A binder for this site on an SCP domain-containing protein from the willistoni subgroup had to meet two chemical demands. The site offered nonpolar surface, from a proline-containing loop and neighbouring strands, interspersed with histidines, glutamines and an aspartate, whose polar groups are costly to bury without partners.

Target sequence: MIPGVFASVEEDILNEHNRLRRLHRSPDLQLVPYVPDQVHSAANNITEEDKEPPYVRDFPLSVCKTLGDPVKCVQQWYDGVKDYDFDNPGFSDETKYFTALIWKASNHVAVLTKTNQISKNKYVFAFYHPLGNIDGKFKENVPRLNG

The starting design was a helical minibinder of 69 residues: MTRAERSGEYPRAAVRRVVREFGLSMQEGIDLVFDFFQYMRQRISLDEFLSFSPEEMYEELLAFYRSTQ

Predicted starting complex, target first:
Amino acid sequence: MIPGVFASVEEDILNEHNRLRRLHRSPDLQLVPYVPDQVHSAANNITEEDKEPPYVRDFPLSVCKTLGDPVKCVQQWYDGVKDYDFDNPGFSDETKYFTALIWKASNHVAVLTKTNQISKNKYVFAFYHPLGNIDGKFKENVPRLNG
Amino acid sequence: MTRAERSGEYPRAAVRRVVREFGLSMQEGIDLVFDFFQYMRQRISLDEFLSFSPEEMYEELLAFYRSTQ
């Protein structure tokens, strides 16, 4: 926890990530206090368009649109655990946010929250580093639920 | 400008300068953002990192970048 530097919502989003990661024995992430320009631009565009874009594997950005509590976006990303086959690990659209969230080798996260001022939709963004969802590396990076 | 807003601006501006100066790719710039932060956090506290002026931030980033070449 990095006290006093981040907005409380960003800390809450981090804490929920790390709670879920611990269930899978993945190390805690640390927040980065700044984001790459490309992440910032993508977040602005997505929020202004008010529409989640297709997932881009070379620039993986976790995206959640909500009218409610931004922290619940992390739980929504985690919901992919129900569809993930730990005996046949790999990428899928249904589980991409879950596996990115849990990815053992990732150690930092950049978090942004934005609000579309017309619709009032809130957007939560997470960008992990090193990148997750690398083909061939799912078994070692997405451990089973603790046990 | 709040400290949180300032904290994002100076390192981002420093990375932009190094990306342009050395012709780095998009991926190299993204990696530099995280690698620099990880490097600095191993050496100094977050409060010290966020206290850098724009020029101090750039000088530290440039020194880090050159050390990895």

Each step applied one or more swaps to the working design, meaning the best one up to that point. All structures and effects on binding were computed, with none measured in the lab. Swaps always refer to the binder.

## Step 1: Phe36Ala

Phe36Ala was predicted to weaken binding. The phenylalanine on binder helix 2 had only grazed target Tyr34, yet with alanine the binder shifted and lost contacts with target Phe59 and Pro33. The ring may have supported the binder's own shape.

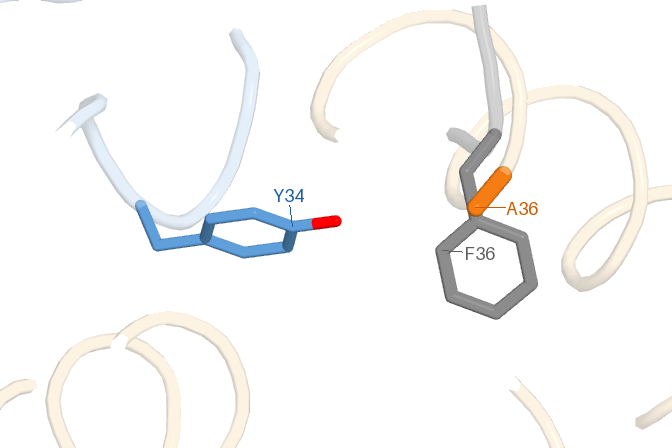
Phe36Ala beside target Tyr34, with the old side chain gray, the new one orange and target residues blue. Here and below, any dashes link polar atoms that lie close in one sampled model; only those that persist from model to model count as bonds in the text.

## Step 2: Gly8Ala + Phe34Tyr + Phe49Tyr

Gly8Ala + Phe34Tyr + Phe49Tyr was predicted to be strongly deleterious, and the binder could not be placed reliably. Its Phe34 had nestled among target Val32, Pro36, His108, Ala110, Phe127 and His129, and its Phe49 against target Tyr34. Added hydroxyls may have fitted poorly, but no swap could be singled out.

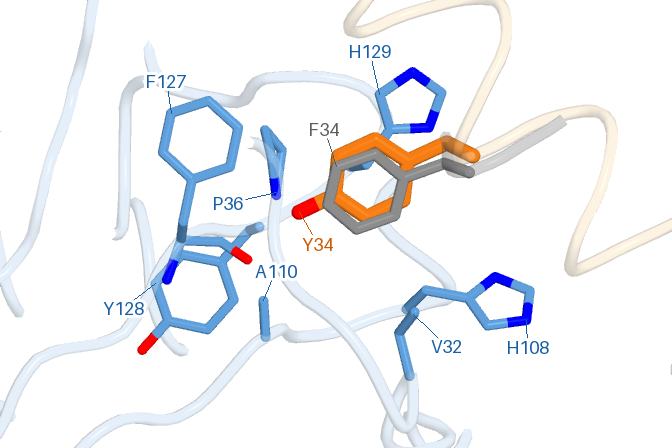
Phe34Tyr overlaid on the earlier pose, among target Val32, Pro36, His108 and Phe127.

## Step 3: Phe37Lys

Phe37Lys was expected to hurt badly, and yielded no dependable model of the complex. The ring had covered target Val32, Pro33, Tyr34 and His108, a largely nonpolar surface that probably could not compensate for burying a charge.

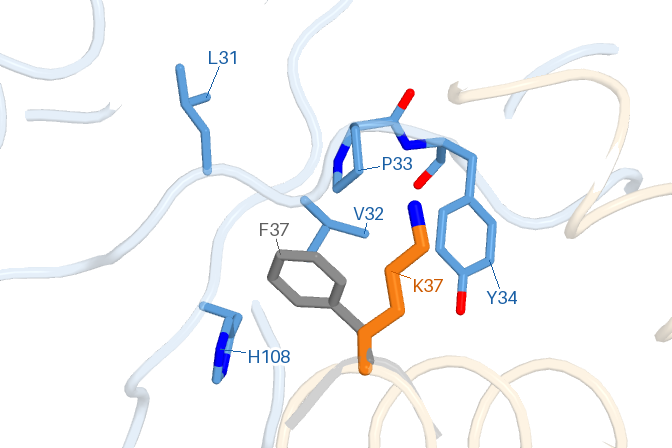
Phe37Lys overlaid on the earlier pose, near target Val32, Pro33, Tyr34 and His108.

## Step 4: Phe37Val

Phe37Val was predicted to be deleterious. Valine still touched target Pro33 and Tyr34 but fell short of Val32 and His108, and binder Val33 lost its backbone hydrogen bond to target Tyr34. The position seemed to need reach as well as nonpolar character.

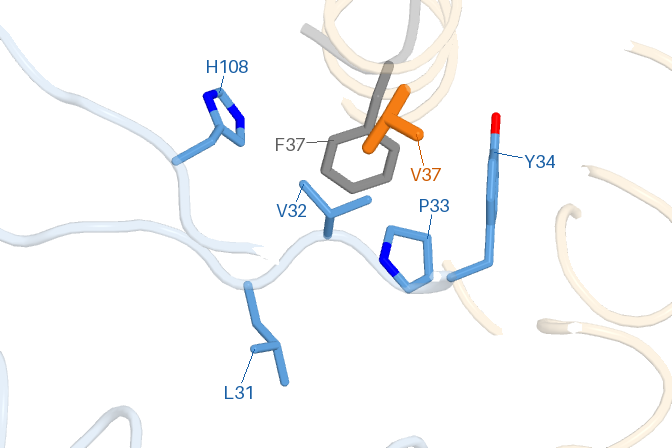
Phe37Val with target Val32, Pro33, Tyr34 and His108.

## Step 5: Gln38Glu

Gln38Glu was predicted to strengthen binding and entered the working design. Glutamine on helix 2 had simply rested against target His108, whereas glutamate also hydrogen-bonded to it. A carboxylate is a strong acceptor for a histidine NH, which plausibly explained the gain, although contacts changed elsewhere too.

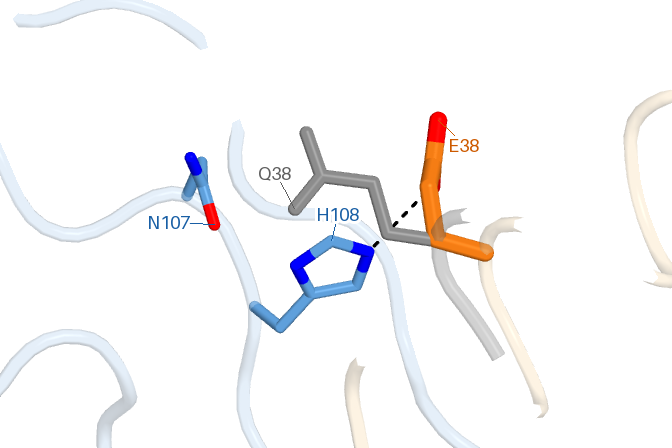
Gln38Glu beside target Asn107 and His108.

## Step 6: Ile30Thr + Arg41Thr + Asp47Ile

Ile30Thr + Arg41Thr + Asp47Ile was expected to hurt. Binder Ile30 had spanned target Pro36, Gln38, Phe59 and Phe127, but threonine reached only Pro36 and Phe127. Binder position 41 also let go of target Gln30. The new isoleucine's contact with target Val5 apparently did not offset these losses.

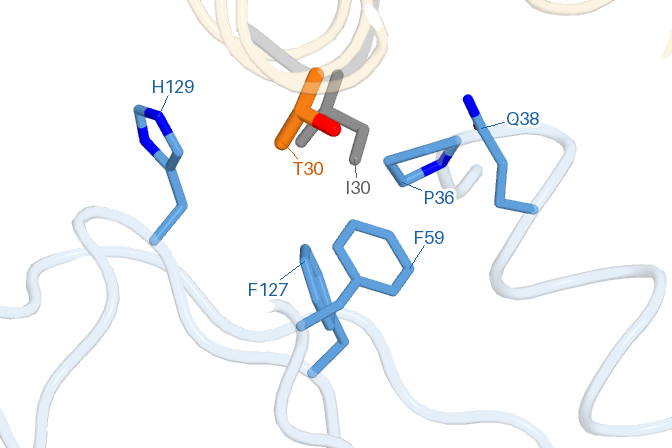
Ile30Thr with target Pro36, Gln38, Phe59 and Phe127.

## Step 7: Gly8Tyr + Ile30Asn + Asp47Glu

Gly8Tyr + Ile30Asn + Asp47Glu was predicted to weaken binding greatly. Although the loop tyrosine lay against target Pro33 and Tyr34, binder Asn30 retained only target Pro36, and binder Asp31 lost its hydrogen bond to target His129. A polar amide facing aromatic rings was a likely contributor.

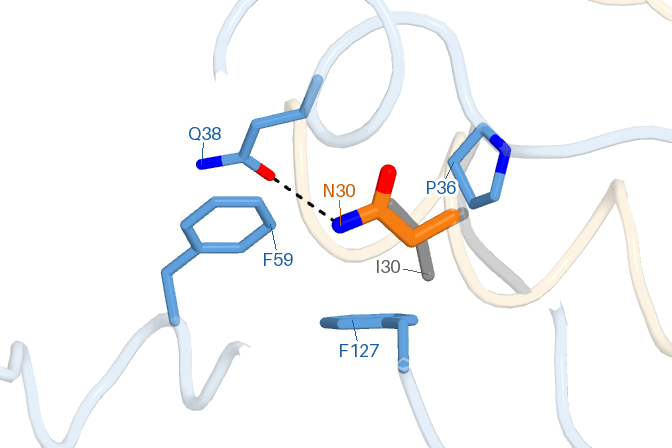
Ile30Asn with target Pro36, Gln38, Phe59 and Phe127.

## Step 8: Phe34Gln + Phe49Tyr + Leu50His

Phe34Gln + Phe49Tyr + Leu50His was predicted to be highly deleterious, leaving the binder's placement uncertain. Each swap made a nonpolar contact residue more polar, which together may have reduced the drive to bury the target's loop and strands.

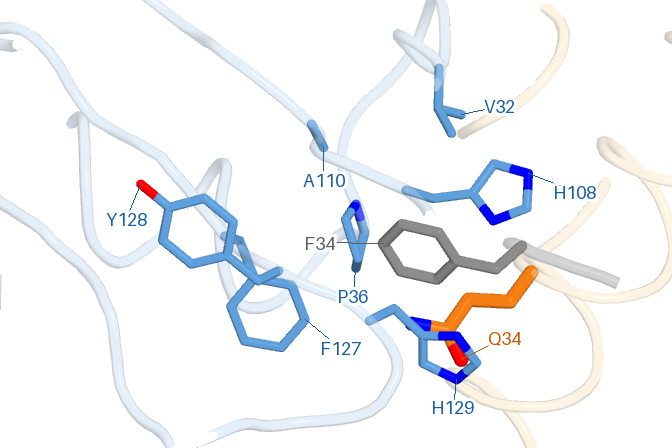
Phe34Gln overlaid on the earlier pose, among target Val32, Pro36, His108 and Phe127.

## Step 9: Val33Met + Phe37Tyr + Leu50Phe

Val33Met + Phe37Tyr + Leu50Phe was expected to help, and all three were carried forward. Methionine gave up valine's backbone hydrogen bond but added target Val35 to Tyr34 and Pro36, while the other two positions kept their partners. Binder Arg12 gained a hydrogen bond to the backbone of target Val35. Fuller coverage of the loop may have been the joint benefit.

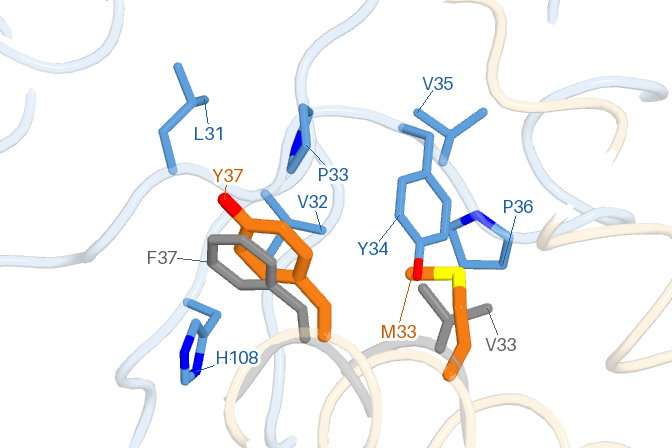
Phe37Tyr and Val33Met along target Val32, Pro33, Tyr34, Val35 and Pro36.

## Step 10: Phe34Tyr

Phe34Tyr alone was predicted to weaken binding sharply. The ring lost target Pro36 and Ala110, and binder Arg12 lost its hydrogen bond to the target backbone. The pocket apparently lacked room or a partner for even one hydroxyl.

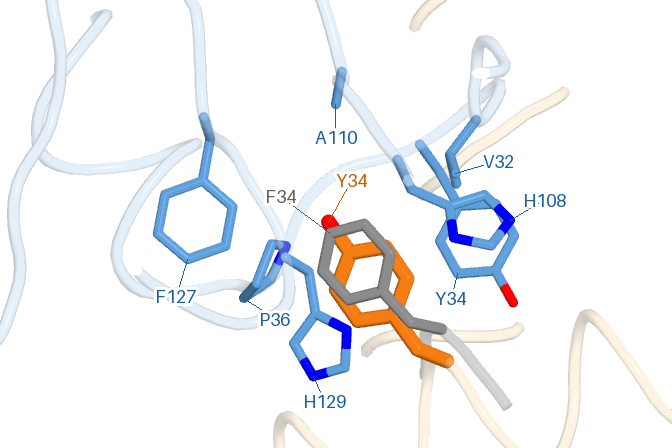
Phe34Tyr among target Val32, Pro36, His108, Ala110, Phe127 and His129.

## Step 11: Ile30Tyr

Ile30Tyr was expected to hurt considerably. Tyrosine kept target Pro36, Phe59 and Phe127 but lost Gln38, and binder Arg12 again lost its bond to the target backbone. Taken with the threonine and asparagine variants, this suggested a preference for a medium-sized, wholly nonpolar side chain.

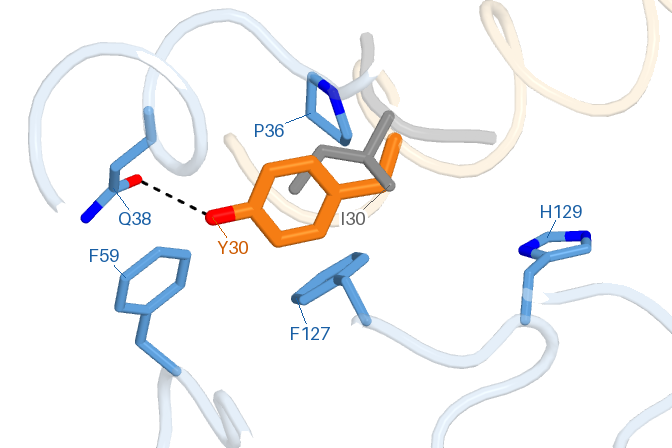
Ile30Tyr with target Pro36, Gln38, Phe59 and Phe127.

## Step 12: Pro11Phe + Met33Phe + Tyr37Phe

Pro11Phe + Met33Phe + Tyr37Phe was predicted to be neutral and was not kept. Binder positions 11 and 33 held the same loop contacts, while position 37 lost target Tyr34 and binder Ser7 gained a hydrogen bond to it. Either the loop tolerated these rings or opposing effects cancelled.

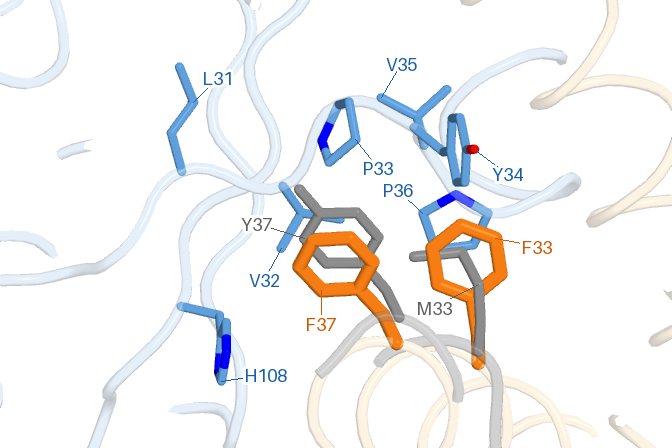
Met33Phe and Tyr37Phe along target Val32, Pro33, Tyr34, Val35 and Pro36.

## Step 13: Tyr37Phe + Glu38Gln + Phe50Leu

Tyr37Phe + Glu38Gln + Phe50Leu, which restored three starting residues, was predicted to be deleterious. Glutamine touched target His108 without glutamate's hydrogen bond, mirroring step 5. Binder Arg12 also lost its bond to the target backbone, and the other reversions may have contributed.

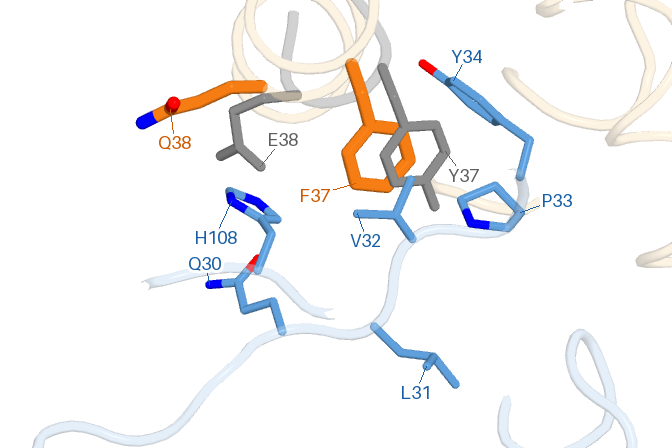
Tyr37Phe and Glu38Gln near target Val32, Pro33, Tyr34 and His108.

## Step 14: Arg12Val + Met26Ala + Arg41Thr

Arg12Val + Met26Ala + Arg41Thr was predicted to weaken binding substantially. Arg12 on binder helix 1 had engaged target Val35, Pro36, Asp37 and His40, whereas valine met only Tyr34. Binder position 26 left target Gln38, and position 41 lost its hydrogen bond to target Gln30. The binder shifted, perhaps because three long side chains were shortened together.

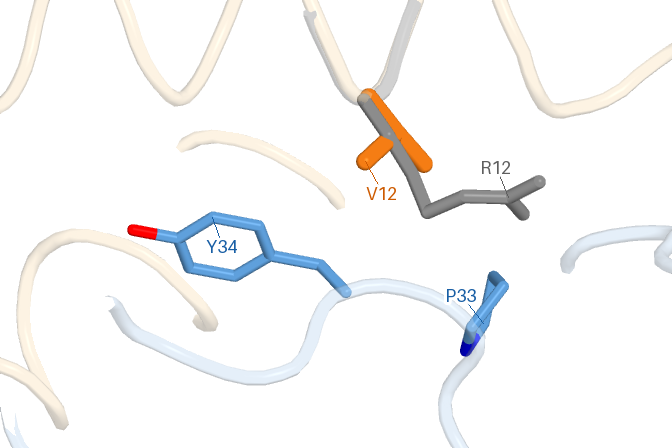
Arg12Val near target Pro33 and Tyr34, with the old binder overlaid on the new pose.

## Step 15: Arg16Ser + Met26His + Asp31Ser

Arg16Ser + Met26His + Asp31Ser was expected to hurt severely. Binder Arg16's salt bridge with target Asp37 gave way to a serine hydrogen bond, and binder Ser31 merely brushed target His129, which aspartate had bonded. Losing those charged partners probably outweighed the new histidine's hydrogen bond to target Gln38.

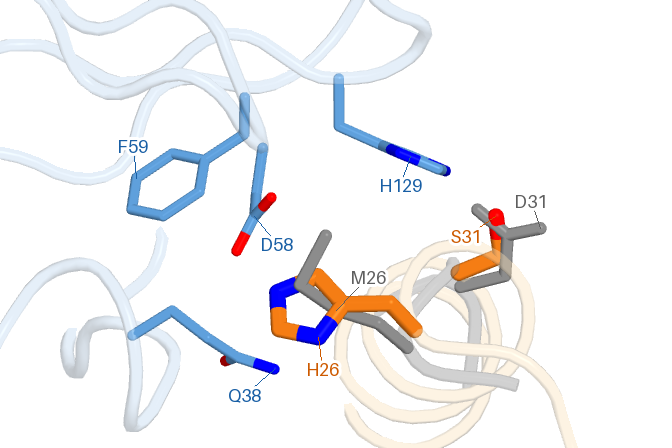
Met26His and Asp31Ser with target Gln38, Phe59 and His129.

## Step 16: Met26Gln + Gln27Met + Asp35Asn

Met26Gln + Gln27Met + Asp35Asn was predicted to be beneficial and joined the working design. Binder Met27 settled against target Leu131, which glutamine had hardly reached. Binder Gln26 kept the contact with target Gln38, and binder Asn35 skimmed target His129. The new nonpolar pairing was a plausible cause, though it was not tested alone.

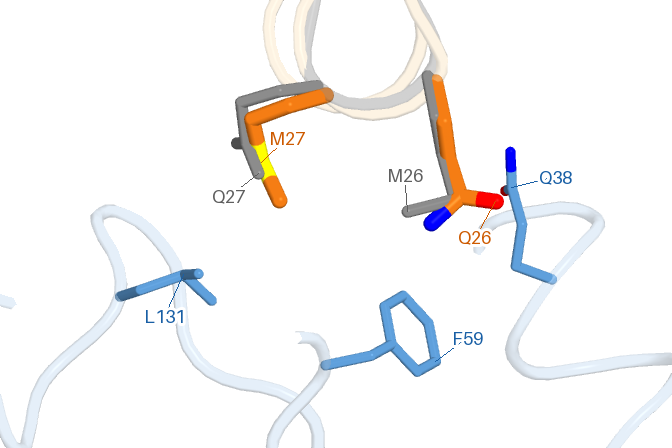
Met26Gln and Gln27Met with target Gln38, Phe59 and Leu131.

## Step 17: Arg3Ala + Pro11Ala + Arg66Lys

Arg3Ala + Pro11Ala + Arg66Lys was predicted to weaken binding. Binder positions 3 and 66 had no lasting target contact before or after, and position 11 still touched target Tyr34. Binder Phe34 lost target Ala110, but the contacts offered no clear explanation.

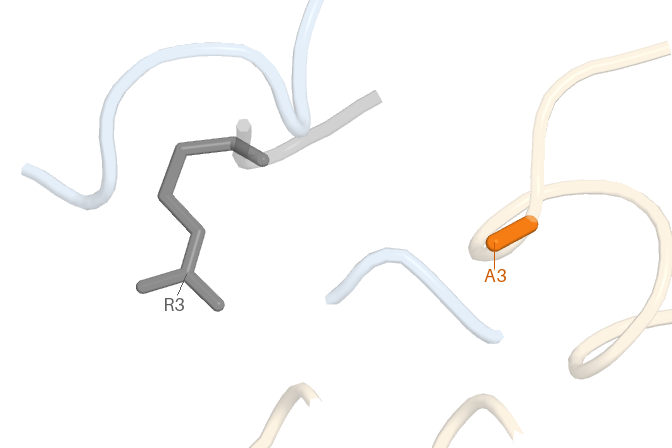
Arg3Ala, with the old binder overlaid on the new pose and no target residue near enough to draw.

## The resulting design

The best design came from step 16 and was predicted to bind far better than the start, with a confidently modelled interface. It carried Met26Gln + Gln27Met + Val33Met + Asp35Asn + Phe37Tyr + Gln38Glu + Leu50Phe.

Final sequence: MTRAERSGEYPRAAVRRVVREFGLSQMEGIDLMFNFYEYMRQRISLDEFFSFSPEEMYEELLAFYRSTQ

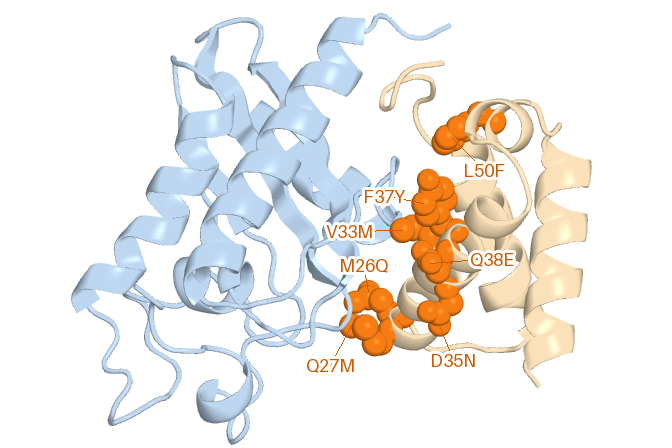
The final complex, with the target pale blue, the binder pale orange and side chains changed from the start as orange spheres.

The predictions favored a nonpolar core on binder helix 2: Phe34 between the target's loop and strands, and Ile30 against target Pro36, Phe59 and Phe127. The target loop was best covered by large binder side chains, with methionine or possibly phenylalanine at 33 and aromatic rings at 37, 49 and 50. Binder Met27 extended this surface to target Leu131.

Around that core, the favored designs paired binder Glu38 with target His108, binder Asp31 with target His129, binder Arg12 and Arg16 with target Asp37, and binder Arg41 with target Gln30. Of these, only Glu38 was tested alone. The predictions argued against a hydroxyl or amide at binder position 34, polar or oversized residues at 30, lysine or a short side chain at 37, trimming Phe36 to alanine, and shortening several of the surrounding charged residues at once.